Designing an antibody against a Sulfuricurvum response regulator

The target was a response regulator from Sulfuricurvum sp., or possibly one domain of it. Such proteins typically relay signals in bacterial two-component systems.

Target sequence: MTKLILIVDDEQINREMIGSVLENAGYNVFKTGDARTAISTAMVYKEKICVILMDLVMPDNDGFLAITTIKSHRLTKLIPIMALTGSNDKKSVIKAMNAGADDYLTKPFDPDELISRVHVLCKISDFVKRWDVIAK

The binder was an antibody Fv, with a heavy and a light variable domain, each numbered sequentially along its own chain.

Starting design: VH: QVQLQQSGAELVKPGASVKLSCKASGYTFTSKYMYWVKQRPGQGLEWIGEINPENGNTNFNEKFKSKATLTVDKSSSTAYMQLSSLTSEDSAVYYCTRGDTLEYWGQGTLVTVSA VL: DIQMTQSPASLSVSVGETVTITCRASENVYKSFAWYQQKQGKSPQLLVYAASLLADGVPSRFSGSGSGTQYSLKINSLQSEDFGSYYCQHSFSTPWTFGGGTKLEIK

Co-folded model of the target and the binder:
């Protein structure tokens, strides 16, 4: 089953680069440039998305708000979110983790590191969703 | 392999009620929303509503809110739709379907309301 | 409610031809958009979701495109198993709505 990754980054060059890396690694990708579309897409495809890559360097703190919003809904809160941040931005990392991000990656990043982290998060996503249902 | 097995065809009189069933197998029943869709000949497809099988919460197309009632039985992994106050406009094939992208469909249940 | 205007309503084509079916939403659906195929007497089957992503097992001769209010399904090199009805659908908000359908018939 081909896994879907939601990429949220307001810069087209970044979206296309990240998308190409993940597509070459065997993932389907939904690319969006803003937090509002990211939130609505997560709600629409809450069962199909295995990981969200959330750029924190979007206007008006929209990345943080999107993380909080997605993590507040019972069915979308189980979707792992990896925050993408600038180098040496420890305040943004802490804020993202407090908002509910599950992992982070600093830019610029190694494509192999991106793929490895996404792969792990997708495995965790599948496991957590199955066990949460069973435990209820 | 995911399967949605629907109950058999119904022939009913106007004003009656009918309860349709959809038995799910091949996945964790409570992990996915269940949806119901109506198809009349020549009329295309209409989304009726959805149910969260974990807690029973529903959301309806306003057109069907007073017509349809959605329930689940977790122990049997079965979703139900009751249609009330039947008229000829309710004669249709009714599908249960599952997933964000409606990737799995039951075989459909034909309901015929005969005057 | 978001209305979906699908065209054409029917189309008669030969095997090997290329077909384009279009759908217009009455307002932006932000690529929360799907295409379904339904063969006579069968349940609908998902072809495309998220405007352009093929469902698993769907042949690459199918492709979806579009954004905003305008969406298309293209079938290259039509095959005999492709005849049937096609429906567009948005899932952006409730109620989800479907287009009126396109019946694809052999010429």
């Amino acid at each position: 089953m081909t896994k879907l990754i939601l990429i949220v980054d307001d810069e087209q060059i970044n979206r296309e680069m990240i998308g190409s890396v993940l597509e070459n690694a065997g993932y389907n990708v939904f690319k969006t440039g803003d937090a509002r579309t990211a939130i609505s897409t997560a709600m629409v495809y809450k069962e199909k998305i295995c990981v969200i890559l959330m750029d924190l360097v979007m206007p008006d703190n929209d990345g943080f708000l999107a993380i909080t919003t997605i993590k507040s809904h019972r069915l979308t809160k189980l979707i792992p979110i990896m925050a993408l941040t600038g180098s040496n931005d420890k305040k943004s990392v802490i804020k993202a983790m407090n908002a509910g991000a599950d992992d982070y990656l600093t830019k610029p990043f190694d494509p192999d590191e991106l793929i490895s982290r996404v792969h792990v998060l997708c495995k965790i996503s599948d496991f957590v969703k199955r066990w949460d249902v069973i435990a209820k | 392999q995911v399967q949605l097995q629907q109950s058999g065809a119904e022939l009913v009189k106007p004003g009656a009620s009918v309860k349709l069933s959809c038995k799910a197998s091949g996945y964790t029943f409570t992990s996915k929303y269940m949806y119901w869709v109506k198809q009349r000949p020549g009329q295309g497809l209409e989304w009726i509503g959805e149910i969260n099988p974990e807690n029973g919460n529903t959301n309806f197309n306003e057109k069907f809110k007073s017509k349809a009632t959605l329930t689940v039985d977790k122990s049997s992994s079965t979703a139900y739709m009751q249609l009330s106050s039947l008229t000829s406009e309710d004669s249709a094939v009714y599908y249960c379907t599952r997933g964000d992208t409606l990737e799995y469909w039951g075989q459909g249940t034909l309901v015929t309301v005969s005057a | 409610d978001i209305q979906m205007t699908q065209s054409p309503a029917s189309l008669s084509v030969s095997v090997g031809e290329t077909v384009t079916i279009t759908c217009r939403a009455s307002e932006n659906v932000y690529k929360s958009f799907a295409w379904y195929q339904q063969k006579q007497g069968k349940s609908p089957q998902l072809l495309v979701y998220a405007a352009s992503l093929l469902a698993d097992g769907v042949p690459s001769r199918f492709s979806g495109s579009g954004s905003g209010t305008q969406y298309s399904l293209k079938i290259n090199s039509l095959q005999s198993e492709d005849f049937g009805s096609y429906y567009c659908q948005h899932s952006f908000s409730t109620p989800w709505t479907f287009g009126g359908g396109t019946k694809l018939e052999i010429k």

The site centred on the target's helical stretch from Val44 to Lys48. Around it lay the strand residues Asn28 and Phe30, the loop residues Arg74 and Leu75, and both ends of the target chain. All structures and changes in binding described here were predicted, not measured.

1. Heavy Asp100→Ile, light Ser91→Arg and light Phe92→Leu together left predicted binding about the same. Heavy Asp100, in CDR-H3, had hydrogen-bonded to the target's backbone from Lys46 to Lys48 and formed a salt bridge with Lys46. An isoleucine side chain can do neither. The antibody settled in a different pose, with heavy Ile100 against the target's Ala35, Arg36, Asp62, Leu65 and Ala66, while both light positions stayed marginal. The starting design was kept.

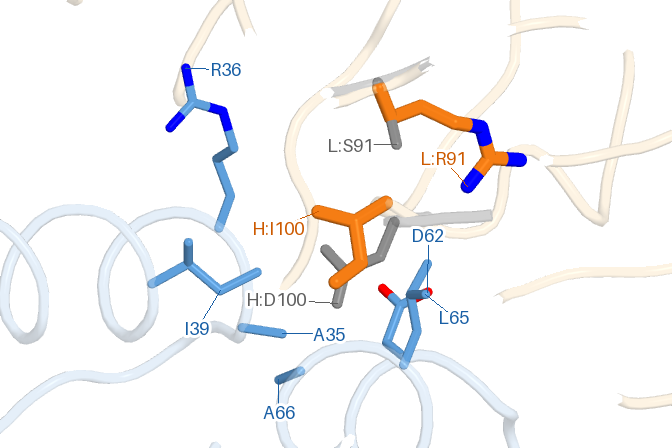
Heavy Asp100→Ile and light Ser91→Arg near the target's Arg36, Asp62 and Leu65, with the old binder laid onto the new pose, old side chains gray, new ones orange and target residues blue. Dashes in these pictures mark polar contacts in a single prediction; the text counts only contacts that most of the models share.

2. Heavy Thr101→Ser was predicted to boost binding. This CDR-H3 threonine had rested against the target's Tyr45 and Lys48, whereas serine hydrogen-bonded to Lys48. Losing a methyl group may have let the hydroxyl find a better angle. Heavy Arg98 also gained a salt bridge with the target's Glu47, and light Asp56 a hydrogen bond to the backbone of its Met1. This became the best design so far.

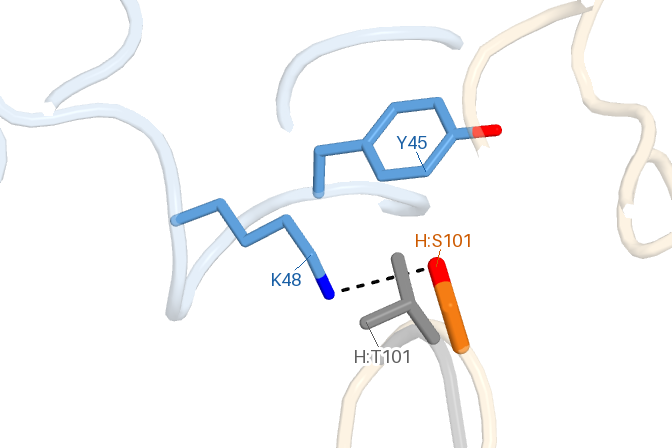
Heavy Thr101→Ser beside the target's Tyr45 and Lys48.

3. With heavy Lys32→Arg, predicted binding hardly moved. In CDR-H1, arginine kept lysine's contact with the target's Glu47 and added a salt bridge to it. Elsewhere, light Tyr49 lost its packing against the target's Tyr45, which may have offset any gain. The mutation was set aside.

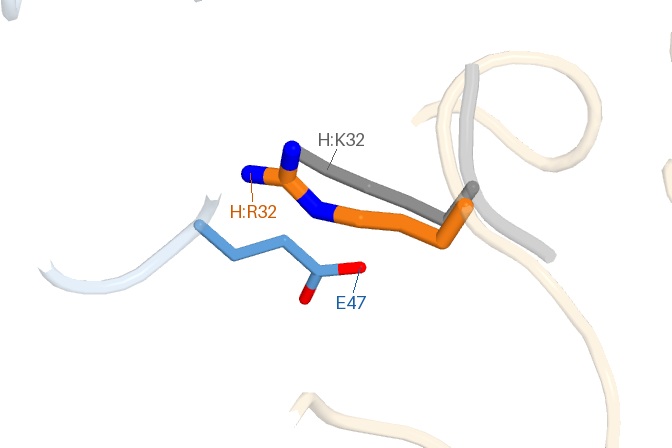
Heavy Lys32→Arg beside the target's Glu47.

4. Heavy Glu103→Asp was predicted to diminish binding sharply. The glutamate, in CDR-H3, had formed a salt bridge with the target's Lys48, and the mutant could not be placed reliably on the target. Aspartate has the same charge but is one carbon shorter, so reach probably mattered. Glutamate stayed.

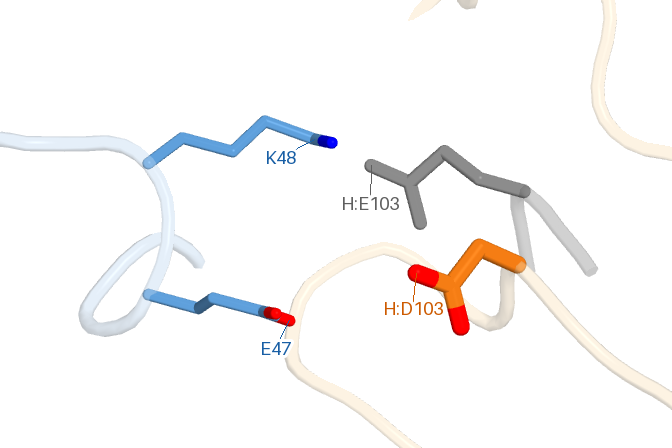
Heavy Glu103→Asp with the target's Glu47 and Lys48.

5. Combining heavy Ser101→Met, light Tyr49→Asp and light Ala50→Met was predicted to diminish binding greatly, and the mutant was dropped. The original three had formed a cluster: heavy Ser101 bonded to the target's Lys48, light Tyr49 bonded to its Asn28 and lay against Tyr45 and Lys48, and light Ala50 nestled against its Phe30 and Tyr45. No dependable pose emerged. Crowding by the methionines or loss of the aromatic ring could have been responsible.

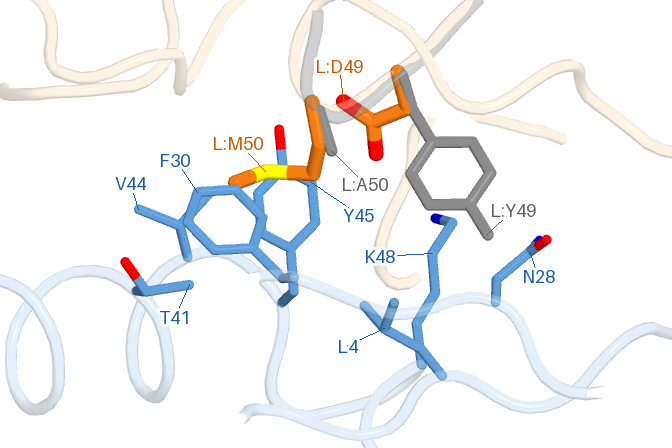
Light Ala50→Met and Tyr49→Asp, laid onto the earlier pose, near the target's Asn28, Phe30, Tyr45 and Lys48.

6. A mutant with heavy Tyr33→Phe, Asn52→Asp and Asp100→Arg was predicted to diminish binding severely. Heavy Tyr33 had leaned on the target's Leu75, and heavy Asn52 had only grazed its Arg74. Reversing the charge at heavy position 100 would have replaced the salt bridge to the target's Lys46 with repulsion. That made it a plausible culprit, but the mutations were not separated and the pose was uncertain. None was kept.

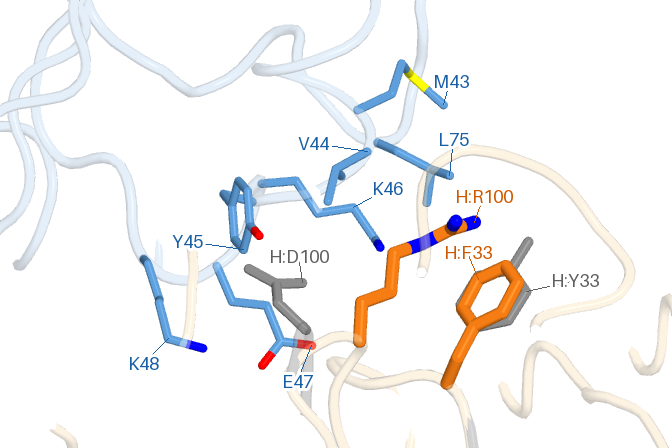
Heavy Asp100→Arg and Tyr33→Phe, laid onto the earlier pose, near the target's Lys46, Glu47, Lys48 and Leu75.

7. Light Tyr30→Trp, Phe33→Tyr and Tyr49→Leu made little difference to predicted binding. The pose changed, however. Light Trp30 met the target's Ser20, Val21, Asn24 and Pro111, and light Leu49 its Gln12 and Ile13. Gone were the hydrogen bonds from light Tyr49 to the target's Asn28 and from the light Phe33 backbone to its Tyr45. The result said little about how these residues would suit the original site, and they were not adopted.

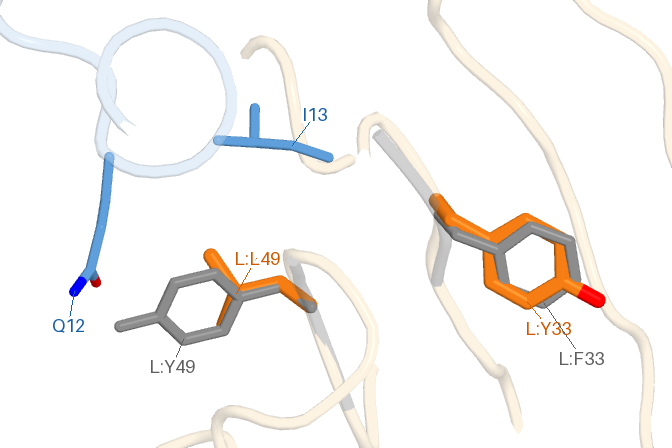
Light Tyr49→Leu and Phe33→Tyr near the target's Gln12 and Ile13, with the old binder laid onto the new pose.

8. On its own, light Tyr49→Trp was predicted to diminish binding. At this framework position, tryptophan still packed against the target's Tyr45 and Lys48 and also reached Leu4, but the hydrogen bond to Asn28 disappeared. So did those from heavy Ser101 to the target's Lys48 and from light Asp56 to its Met1. Extra surface apparently did not repay the lost polar contacts, and tyrosine remained.

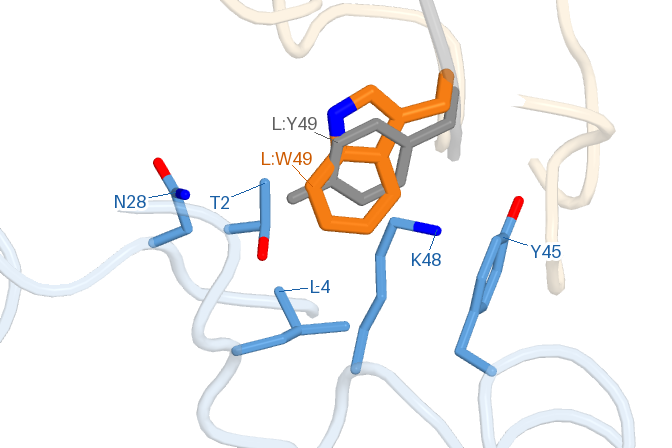
Light Tyr49→Trp among the target's Leu4, Asn28, Tyr45 and Lys48.

9. Heavy Asn52→Glu was predicted to boost binding. Where the CDR-H2 asparagine had scarcely reached the target's Arg74, the longer, negatively charged glutamate lay against it and formed a salt bridge, the likely source of the gain. Heavy Tyr33 also picked up contact with the target's Lys46. This mutant took over as the best design so far.

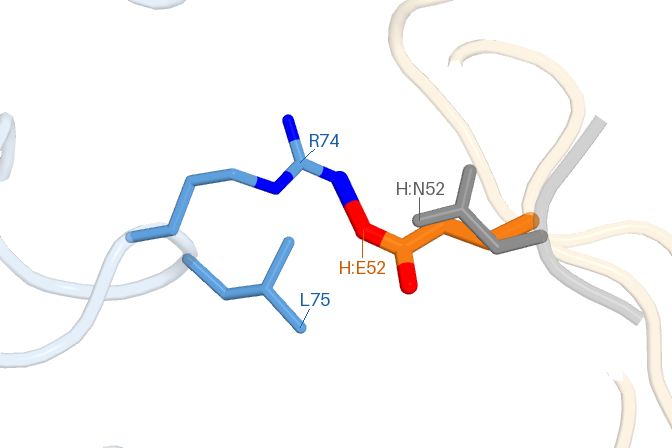
Heavy Asn52→Glu beside the target's Arg74 and Leu75.

10. Heavy Lys32→Arg, tried on this new background, again left predicted binding essentially unchanged. The salt bridge to the target's Glu47 reappeared, this time with no loss elsewhere, so the contacts did not explain the flat result. Lysine was retained.

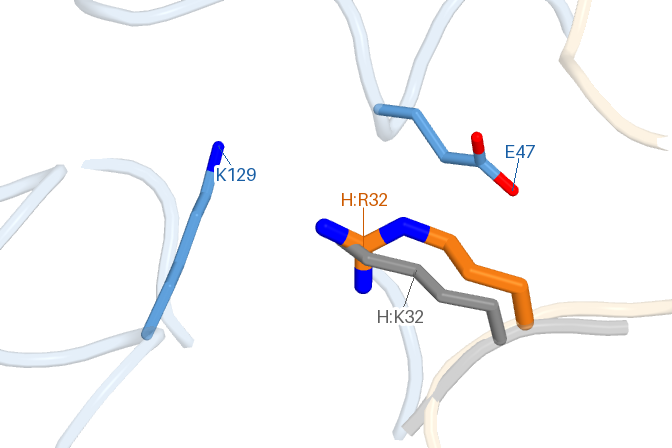
Heavy Lys32→Arg with the target's Glu47 and Lys129.

11. Together, heavy Lys32→Tyr, heavy Glu54→Arg and light Phe33→Trp were predicted to boost binding. Heavy Glu54, in CDR-H2, had by now been only brushing the target's Arg74 and Lys136. Arginine formed a salt bridge with the target's Asp132, despite lying against the like-charged Lys136. Heavy Tyr32 kept the contact with the target's Glu47, and light Trp33 kept the backbone hydrogen bond to its Tyr45. Heavy Glu103 gained contact with the target's Met1, while heavy Arg98 lost its salt bridge and heavy Glu52 lost its packing but stayed paired with the target's Arg74. No single mutation could be credited, and all three entered the best design so far.

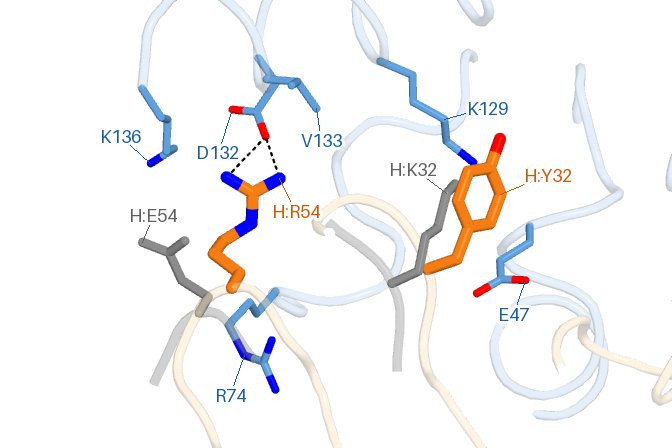
Heavy Glu54→Arg and Lys32→Tyr near the target's Glu47, Asp132 and Lys136.

12. A large drop in predicted binding followed heavy Ser31→Arg, Tyr32→Trp and Tyr35→Phe. Among these CDR-H1 residues, Arg31 turned a marginal position into a salt bridge with the target's Asp132, Trp32 touched its Lys46 as well as Glu47, and Phe35 gave up a faint contact with Lys46. Elsewhere, contacts came and went, with heavy Tyr33 leaving the target's Lys46 and heavy Glu103 leaving its Met1. These shifts did not readily account for so large a loss. The mutant was discarded.

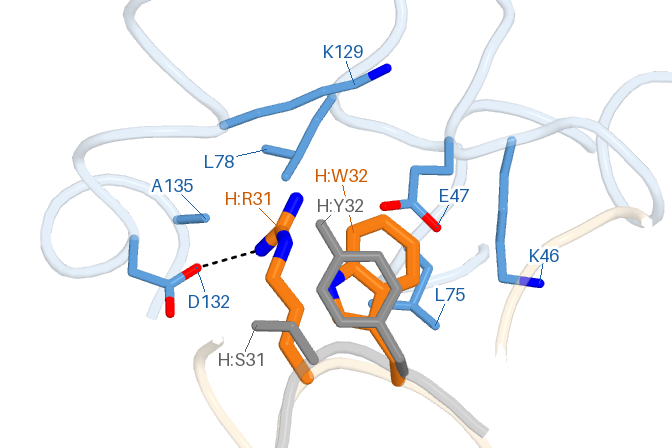
Heavy Ser31→Arg and Tyr32→Trp near the target's Lys46, Glu47 and Asp132, with the old binder laid onto the new pose.

13. Heavy Ser101→Trp was predicted to diminish binding drastically. Serine's hydroxyl had bonded to the target's Lys48, and with tryptophan no credible complex was found. Since serine had also outdone threonine, and methionine had appeared in another mutant that fared badly, this spot probably had room only for something small. Serine stayed.

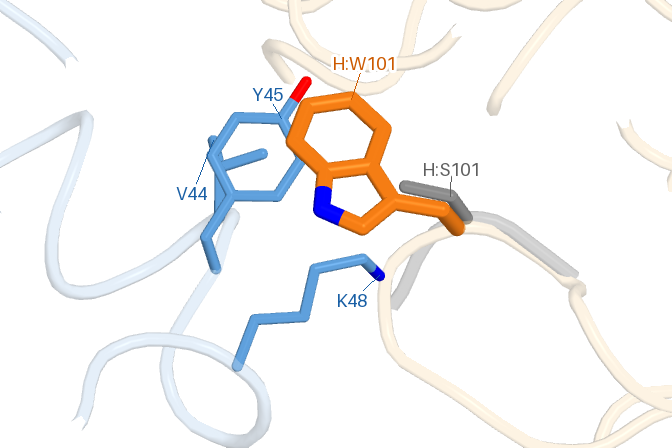
Heavy Ser101→Trp, laid onto the earlier pose, near the target's Val44, Tyr45 and Lys48.

14. Heavy Tyr33→Trp had no appreciable effect on predicted binding. Tryptophan preserved the packing against the target's Lys46 and the backbone hydrogen bond to its Glu47, but lost Leu75. Heavy Thr28 shifted from the target's Val133 to Asp132, heavy Thr30 bonded to that same aspartate, and heavy Asp100 lost touch with the target's Val44. Gains and losses seemed to cancel, and tyrosine was kept.

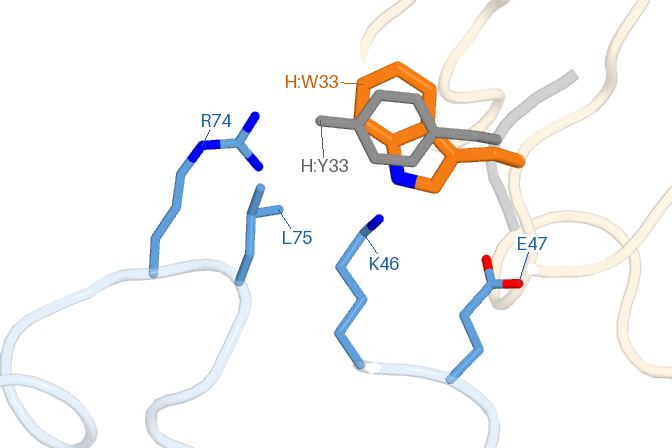
Heavy Tyr33→Trp near the target's Lys46, Glu47 and Leu75.

15. The trio of heavy Arg54→Gln, heavy Asp100→Leu and light Asp56→Trp was predicted to diminish binding steeply. It removed the side chains that had paired with the target's Asp132 and Lys46 and hydrogen-bonded to its Thr2. No trustworthy pose remained, and the blame could not be divided among the three. The mutant was not carried forward.

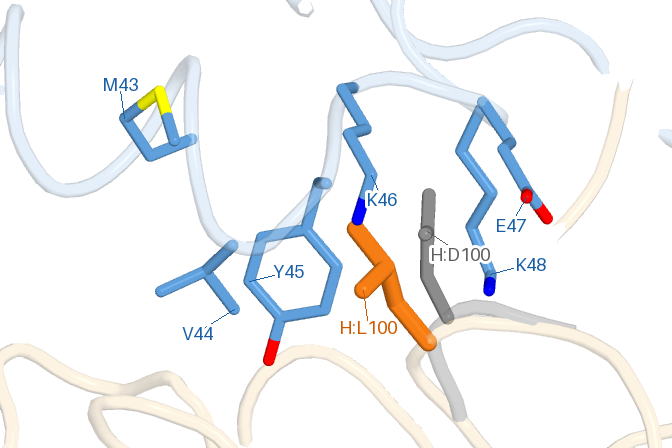
Heavy Asp100→Leu, laid onto the earlier pose, near the target's Lys46, Glu47 and Lys48.

The best design overall was mutant 11, carrying heavy Lys32→Tyr, Asn52→Glu, Glu54→Arg and Thr101→Ser, plus light Phe33→Trp. It was predicted to bind far better than the start, with a confidently modelled interface.

Final design: VH: QVQLQQSGAELVKPGASVKLSCKASGYTFTSYYMYWVKQRPGQGLEWIGEIEPRNGNTNFNEKFKSKATLTVDKSSSTAYMQLSSLTSEDSAVYYCTRGDSLEYWGQGTLVTVSA VL: DIQMTQSPASLSVSVGETVTITCRASENVYKSWAWYQQKQGKSPQLLVYAASLLADGVPSRFSGSGSGTQYSLKINSLQSEDFGSYYCQHSFSTPWTFGGGTKLEIK

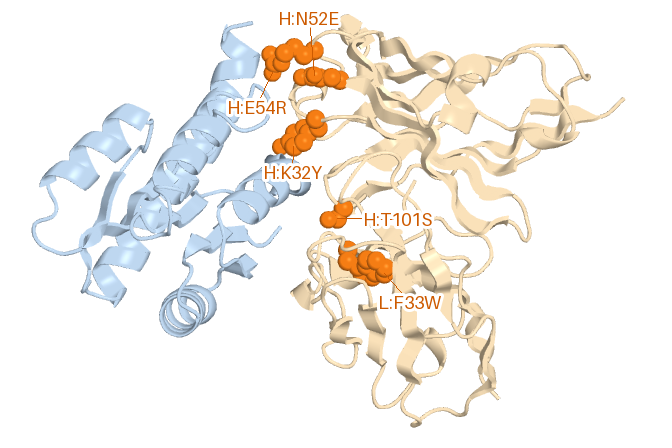
The whole final complex, with the target pale blue, the binder pale orange and side chains that differ from the start as orange spheres.

What did this target want from a binder? The predictions favored acidic and small polar side chains facing its Lys46 and Lys48: aspartate at heavy 100, serine at heavy 101 and the longer glutamate at heavy 103. They also favored glutamate at heavy 52 to reach the target's Arg74, and tyrosine at light 49 to bond with its Asn28. Light Ala50 fitted against the target's Phe30 and Tyr45, light Asp56 held its N-terminus, and either tyrosine or tryptophan served at heavy 33. Heavy Arg54, paired with the target's Asp132, was favored only as part of a set with heavy Tyr32 and light Trp33.

The predictions argued against bulk at heavy 101, a shorter acid at heavy 103 and tryptophan at light 49. Replacing heavy Asp100 also looked risky: every mutant lacking it moved or had no reliable pose, though each carried other mutations. An added salt bridge to the target's Glu47 brought no predicted gain by itself.